The target is a beta-lactamase-inhibitor-like PepSY-like domain-containing protein from Bacteroidales.

Target sequence: MPAPISEFVSRYFPEQDVTEFGSTDDGYLVRLRNSAAITFNNNYYWLSINGYGGTLPQMLLFDEFPPALYEHLQAMEELNNVYAVSRDHRSYFVRLLDSDISYDIATGDITRKN

Starting nanobody, numbered sequentially along the chain: QVQLQESGGGLVQPGGSLRLSCAASGRTFSIFEMGWFRQAPGKGREFVASITNNGAYIDYTDSVKGRFTISRDNAKNTMYLQMNNLKPEDTATYYCARLLWGFFSGEHYKVDHWGQGTQVTVSS

Folding the sequences together gives this model.
Amino acid sequence: MPAPISEFVSRYFPEQDVTEFGSTDDGYLVRLRNSAAITFNNNYYWLSINGYGGTLPQMLLFDEFPPALYEHLQAMEELNNVYAVSRDHRSYFVRLLDSDISYDIATGDITRKN
Amino acid sequence: QVQLQESGGGLVQPGGSLRLSCAASGRTFSIFEMGWFRQAPGKGREFVASITNNGAYIDYTDSVKGRFTISRDNAKNTMYLQMNNLKPEDTATYYCARLLWGFFSGEHYKVDHWGQGTQVTVSS
């Protein structure tokens, strides 16, 4: 398993063991003992993080989310309700308990969908 | 390199049932979330159902809830879609897909690899 991926898992999921690691068509997939899954591109940047019934770690949200998105979630008191996130070159997509939001990187626009 | 092959499509009357299968090659089937998508003529592909690698989480698009059941057998590298009470609007080419991540209410997903497709036709 590439060192950048190991370091990411150790940083944000220090109490979890990697149970599965594999190649995808466009990068890598890591699965943790708690069922969480993380995908990476070939340059080791994460593309998706899914808790699969668990919430995402607070340090991950603070470090990896754009500041405006983080502050929005904080203002709405949703930081403890983040279950999954994915991103591409344009947007972040966040799964909350009862809704989803998208965040446009270029404009800062946030759209909520219940 | 993975290959996905659907089977079980066909012609059926409204109210009928079909069971689709998706056979996957390779040894990594058990680590991936899998999904079913469909495409009617002249339309884009749409999400139908998804299932996590261990089967613990399952999602369906609203129009198939209660009628379709997704399942998987990791020992056989196979995913299934049981389709009951079929309607003409279910007519489409059905594709299995290996997902990198699947769903935010069925509207957002990332497909890693597509199958070849199998035709389902529901006609009176």

All structures and outcomes here come from computational prediction, and none has been measured.

## Mutant 1: Phe32→His/Leu100→His/Phe103→Thr

These swaps are predicted to compromise affinity relative to the starting design, our first incumbent. They replace hydrophobic side chains in the binder's CDR1 and CDR3 loops with more polar ones, which may remove surface useful for packing. Neither design can be placed reliably on the target, however, so no contact explains the loss and no single swap can be blamed.

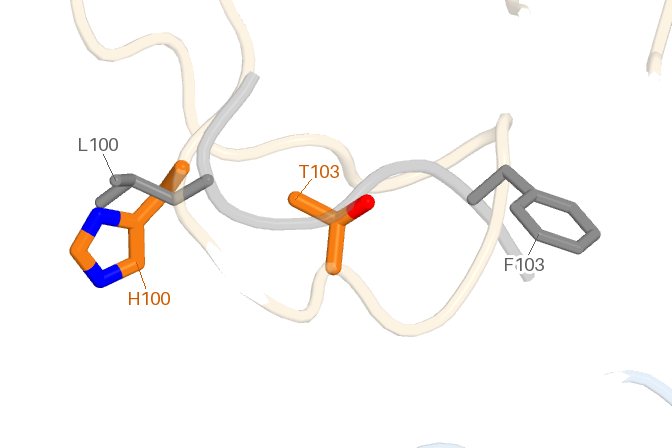
Phe103→Thr and Leu100→His, with the old binder laid onto the new pose, old side chains gray and new ones orange; target residues, blue in close-ups, are too distant to appear here. Only one of the repeated predictions is pictured each time, with dashes for its possible hydrogen bonds; the discussion ignores those that don't recur across predictions.

## Mutant 2: Thr52→Ile/Trp101→Ser

In the computational screen, this pair is predicted to leave binding about unchanged. In the mutant, Ile52 of CDR2 rests against target Tyr52, while the small Ser101 of CDR3 only grazes target Ser48 and Tyr52. Added hydrophobic packing might offset the loss of a large ring, but the incumbent offers no dependable pose for comparison. Neither swap is kept.

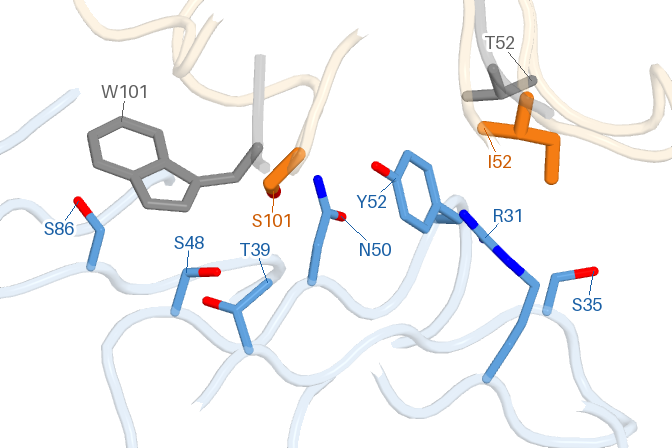
Trp101→Ser and Thr52→Ile, with target residues including Thr39, Ser48, Asn50 and Tyr52.

## Mutant 3: Asn53→Asp

In predicted binding, Asn53→Asp puts the binder on par with the incumbent. This CDR2 swap adds a negative charge while keeping nearly the same shape. Placement on the target remains uncertain, so we cannot tell what the charge meets, and Asn53 stays.

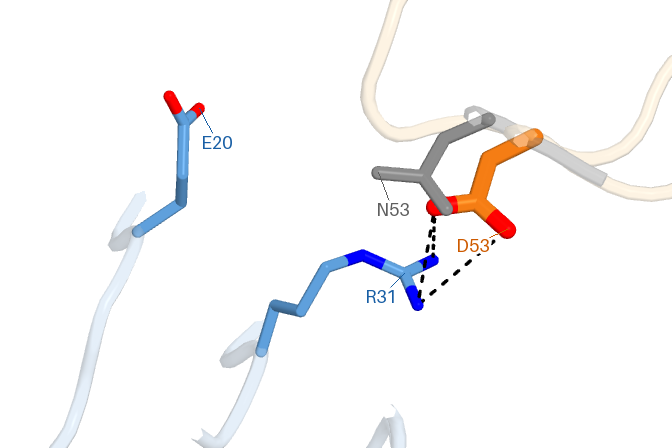
Asn53→Asp, with target Glu20 and Arg31.

## Mutant 4: Ile31→Phe/Tyr57→Leu/His108→Tyr

Once these swaps are made, binding is expected to decrease relative to the incumbent. CDR1 gains an aromatic ring, CDR2 loses one, and CDR3 trades an imidazole for a larger phenol. Without a trustworthy pose for either design, the cause is unresolved, and all three swaps are dropped.

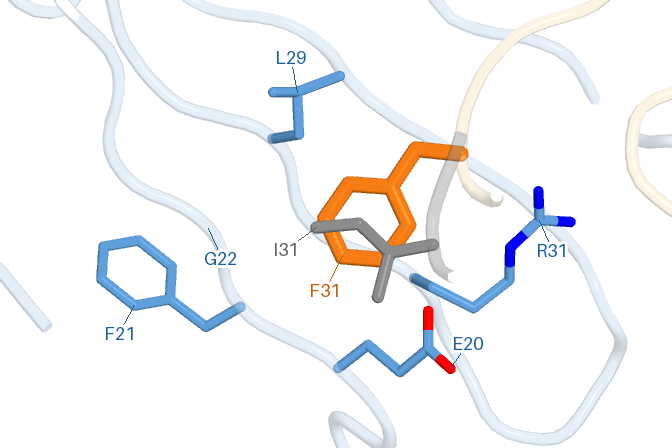
Ile31→Phe, with target Glu20, Phe21, Gly22, Leu29 and Arg31.

## Mutant 5: Asn53→Arg

With Asn53→Arg, the binder is predicted to grip the target less well. Since aspartate is tolerated at this CDR2 position, arginine's length or positive charge may be the difficulty. There are no reliable contacts to test that idea against, and the starting design remains the incumbent.

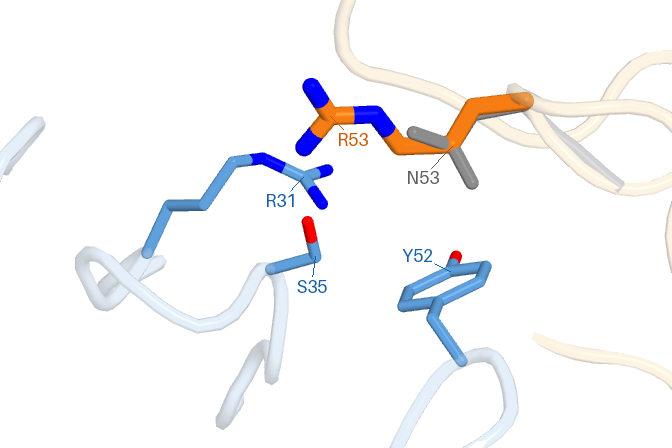
Asn53→Arg, with the old binder laid onto the new pose, beside target Arg31, Ser35 and Tyr52.

## Mutant 6: Asn54→Ser

With Asn54→Ser applied, modelled binding is reduced. Serine keeps this CDR2 position polar but has a shorter reach, and it may favor a different loop shape. The complex is still too uncertain to supply an explanation, and the swap is discarded.

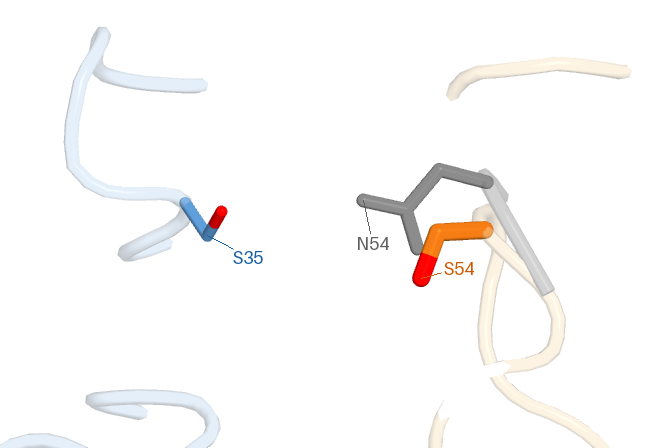
Asn54→Ser, with target Ser35.

## Mutant 7: Phe103→Trp

The Phe103→Trp swap boosts predicted affinity, and this mutant becomes the incumbent. Where the starting design has no dependable placement, the binder now lays Trp103 of CDR3 against target Ala84, Val85, Ser86 and Arg95, all in strands. An indole is broader than a phenyl ring, and it plausibly covers enough of this sheet surface to anchor the loop. Because the swap comes alone, it earns the credit.

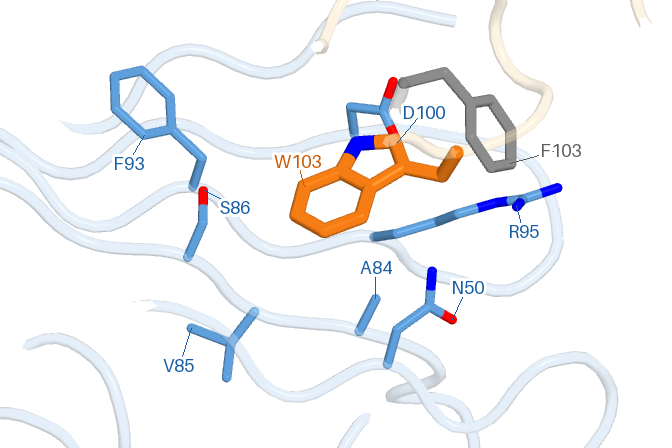
Phe103→Trp, with target residues including Ala84, Val85, Ser86 and Arg95.

## Mutant 8: Ile31→Leu/Ser105→Pro

This pair is predicted to strengthen binding, and both swaps join Trp103 in the incumbent. In CDR1, Ile31 already lies against target Glu20 and Leu29 and makes a backbone hydrogen bond to target Arg31. Leu31 preserves these contacts and extends its packing to target Gly22 and Arg31, while neighboring binder Ser30 gains a hydrogen bond to target Glu20.

In CDR3, Ser105 has no lasting contact, whereas Pro105 sits against target Asp100. Leucine's different branching may fit the strands better, and proline may stiffen the loop, but their contributions cannot be separated.

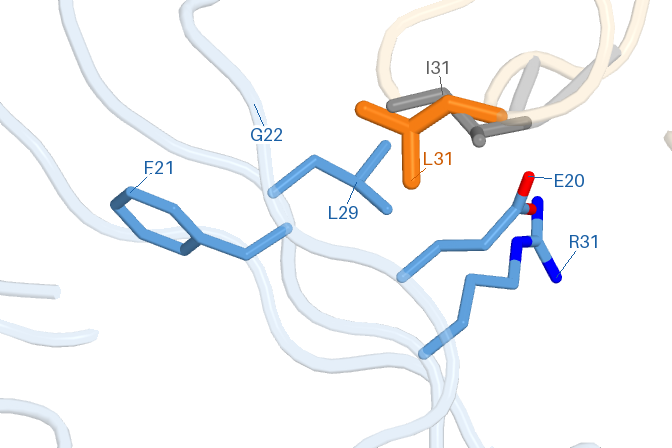
Ile31→Leu, with target Glu20, Phe21, Gly22, Leu29 and Arg31.

## Mutant 9: Asp112→Ser

In computed binding, Asp112→Ser makes the binder far inferior to the incumbent. Asp112 of CDR3 nestles against target loop residues Thr24 and Asp25 and hydrogen-bonds to the latter's backbone. It also sits near the negative charge of target Asp25, so a neutral replacement could look attractive. Yet the serine mutant loses its well-defined pose, suggesting that the packing and hydrogen bond outweigh any repulsion. Asp112 stays.

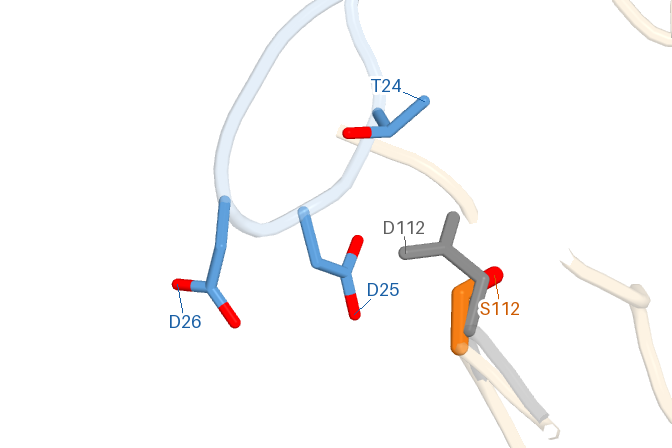
Asp112→Ser, with the mutant laid onto the incumbent's pose, beside target Thr24, Asp25 and Asp26.

## Mutant 10: Trp103→Val/Phe104→Ile

With both CDR3 rings replaced, binding is expected to fall far below the incumbent's. Beforehand, Trp103 leans on target Ala84 and Arg95, and Phe104 merely brushes that arginine. Afterward, the binder cannot be placed with confidence. The smaller, branched side chains probably cannot cover the same surface. The earlier gain from Trp103 makes its removal the likelier cause, though this pair does not isolate it. Both rings are retained.

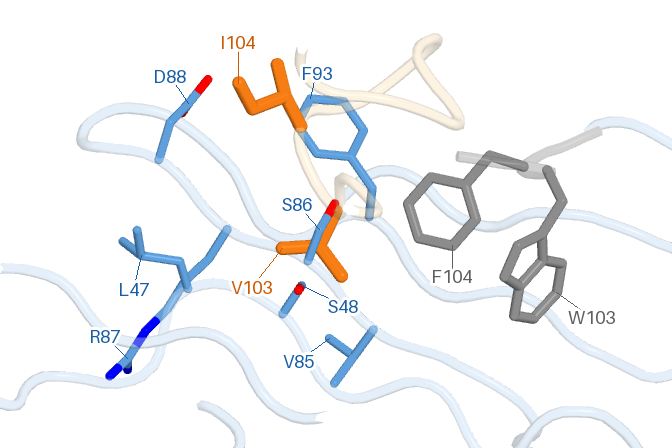
Trp103→Val/Phe104→Ile, with the mutant laid onto the incumbent's pose, near target residues including Val85, Ser86 and Phe93.

## Mutant 11: Glu33→Tyr

With Glu33→Tyr, the modelled grip on the target is much worse. Glu33 of CDR1 touches target Tyr52 and hydrogen-bonds to it, while the mutant has no reliable pose. A carboxylate is a good acceptor for a tyrosine hydroxyl, and a bulky neutral ring probably cannot reproduce that geometry. The incumbent keeps Glu33.

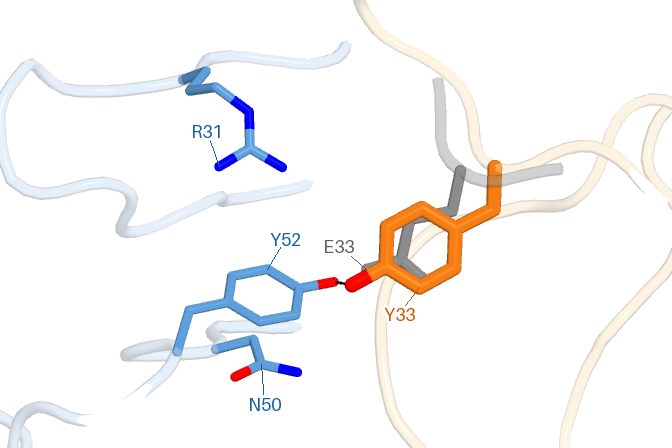
Glu33→Tyr, with target Arg31, Asn50 and Tyr52.

## Mutant 12: Tyr57→Phe/Gly102→Val/Glu107→Gly

With these swaps applied, predicted binding is greatly enhanced, and all three enter the incumbent. In CDR2, Phe57 gives up the hydrogen bond that Tyr57 makes to the backbone of target Tyr52 but still packs against that residue. In CDR3, Gly102 scarcely reaches target Asn50, whereas Val102 forms a backbone hydrogen bond to it. Binder position 107 has no persistent target contact either way.

Other binder residues gain contacts too: Glu33 forms a salt bridge with target Arg31, Phe104 settles against target Tyr52, and the Pro105 backbone hydrogen-bonds to target Arg95. This spread suggests that the loops seat better overall, perhaps because valine restricts a flexible backbone or glycine eases a turn, but no one swap can claim the gain.

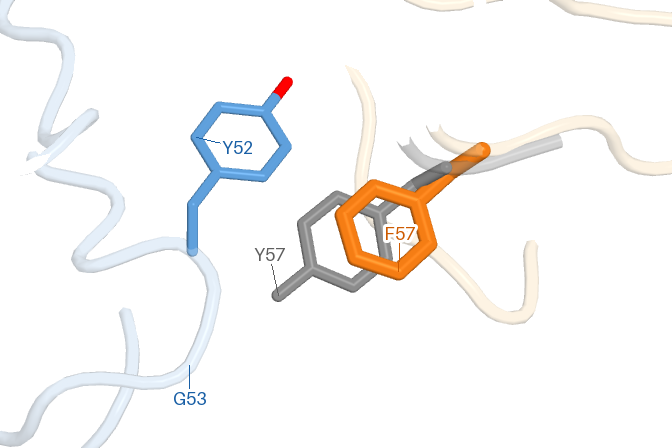
Tyr57→Phe, with target Tyr52 and Gly53.

## Mutant 13: Leu100→His/His108→Trp

These CDR3 swaps severely compromise computed affinity. In the incumbent, Leu100 lies against target Thr24 and Thr39, while His108 hydrogen-bonds to target Ser86 and contacts target Phe93. The mutant has no dependable placement. Histidine may be too polar for leucine's site, and tryptophan may be too large to preserve the hydrogen bond. Either could account for the loss, and neither is kept.

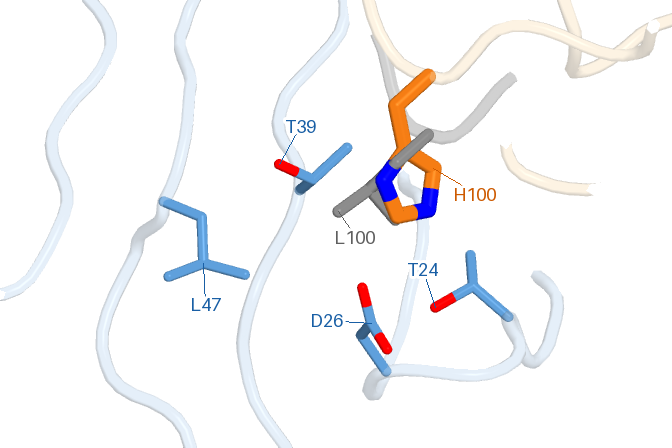
Leu100→His, with target Thr24, Asp26, Thr39 and Leu47.

## Mutant 14: Trp101→Lys

In the screen, Trp101→Lys is predicted to weaken binding sharply. Trp101 of CDR3 covers target Ser48 and Ser86, and with lysine there the pose becomes uncertain. Small serines plausibly leave room for a flat ring to approach the strands, a space that a flexible, charged chain would fill poorly. Trp101 stays.

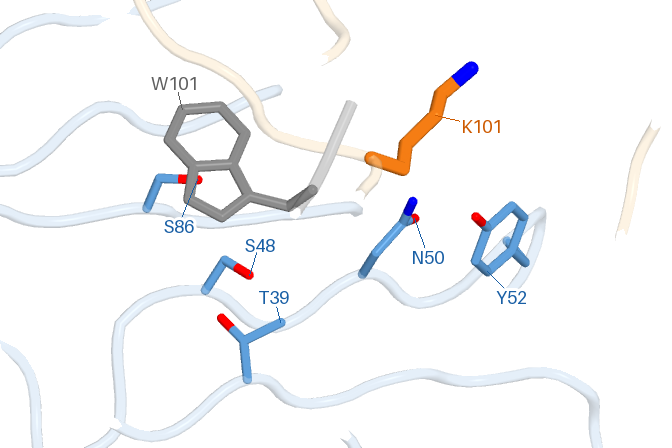
Trp101→Lys, with target Thr39, Ser48, Asn50, Tyr52 and Ser86.

## Mutant 15: Arg98→Leu/His113→Arg

For predicted binding, this CDR3 pair leaves the binder inferior to the incumbent. Beforehand, target Asp25 forms a salt bridge with binder Arg98, while binder His113 packs against it and supplies a hydrogen bond. Afterward, Arg113 takes over the salt bridge, Leu98 makes no consistent contact, and binder Phe32 loses its packing against target Leu29. Relocating the positive charge apparently does not replace the fuller original arrangement, so the incumbent stands.

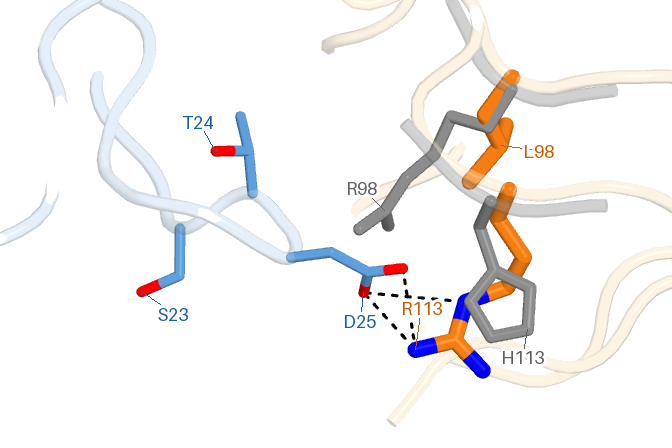
His113→Arg and Arg98→Leu, with target Ser23, Thr24 and Asp25.

## Mutant 16: Val102→Pro/Trp103→Ala

Once these CDR3 swaps are made, binding is expected to drop steeply. The incumbent's Val102 makes its backbone hydrogen bond to target Asn50, and Trp103 spreads across target Ala84, Val85, Phe93, Val94 and Arg95. The mutant cannot be positioned reliably. Proline removes a backbone NH and constrains the loop, while alanine removes the whole indole, so both are plausible causes. Neither is carried forward.

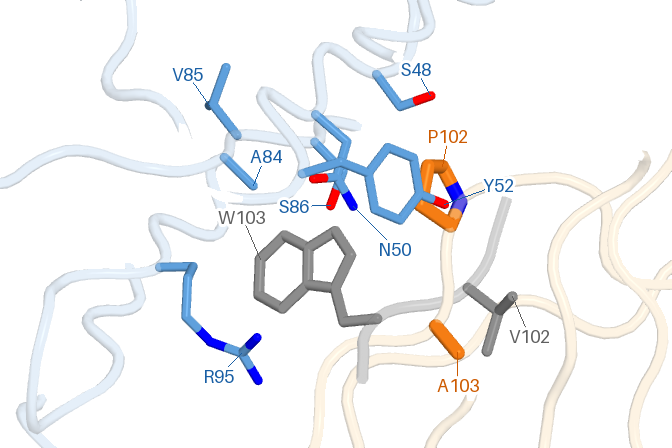
Trp103→Ala and Val102→Pro, with target residues including Asn50, Ala84, Val85 and Arg95.

## What the predictions favor

The best design overall is mutant 12, which carries Ile31→Leu/Tyr57→Phe/Gly102→Val/Phe103→Trp/Ser105→Pro/Glu107→Gly. It has a confidently modelled interface and is predicted to bind far better than the starting nanobody.

Final sequence: QVQLQESGGGLVQPGGSLRLSCAASGRTFSLFEMGWFRQAPGKGREFVASITNNGAFIDYTDSVKGRFTISRDNAKNTMYLQMNNLKPEDTATYYCARLLWVWFPGGHYKVDHWGQGTQVTVSS

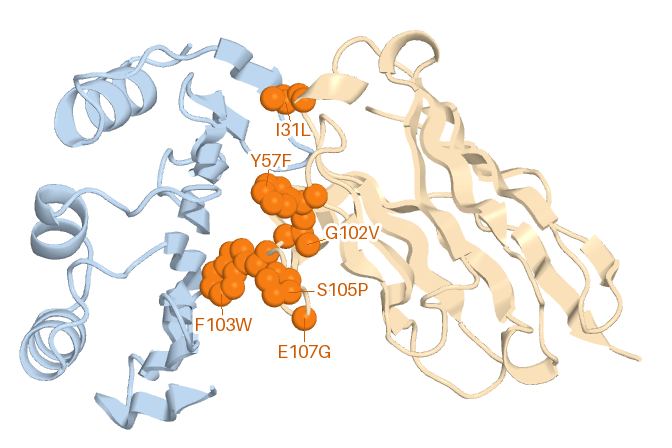
The whole final complex, with the target pale blue, the binder pale orange and side chains that differ from the start as orange spheres.

The predictions favor a CDR3 that lays broad rings on the target's strands. Binder Trp103, beside target Ala84, Val85 and Phe93 through Arg95, and binder Trp101, over target Ser48 and Ser86, each have support from a single swap. Around them, the favored binder has hydrophobic Leu100, hydrogen-bonding His108, and backbone hydrogen bonds from Val102 and Pro105, although these positions are tested only in combinations.

In CDR1 and CDR2, the models favor aliphatic Leu31 and aromatic Phe32 near target Leu29, acidic Glu33 pairing with target Arg31 and Tyr52, and a ring at binder position 57 that joins Phe104 of CDR3 against that tyrosine. At the target's Thr24 and Asp25 loop, they favor keeping binder Arg98, His113 and Asp112 together.

The predictions argue against shrinking the CDR3 aromatics, putting lysine at binder position 101, exchanging Glu33 for tyrosine, or introducing Arg53 or Ser54 into CDR2. They also caution against removing a residue such as binder Asp112 merely because it sits near a like charge, since its packing and hydrogen bonding may matter more.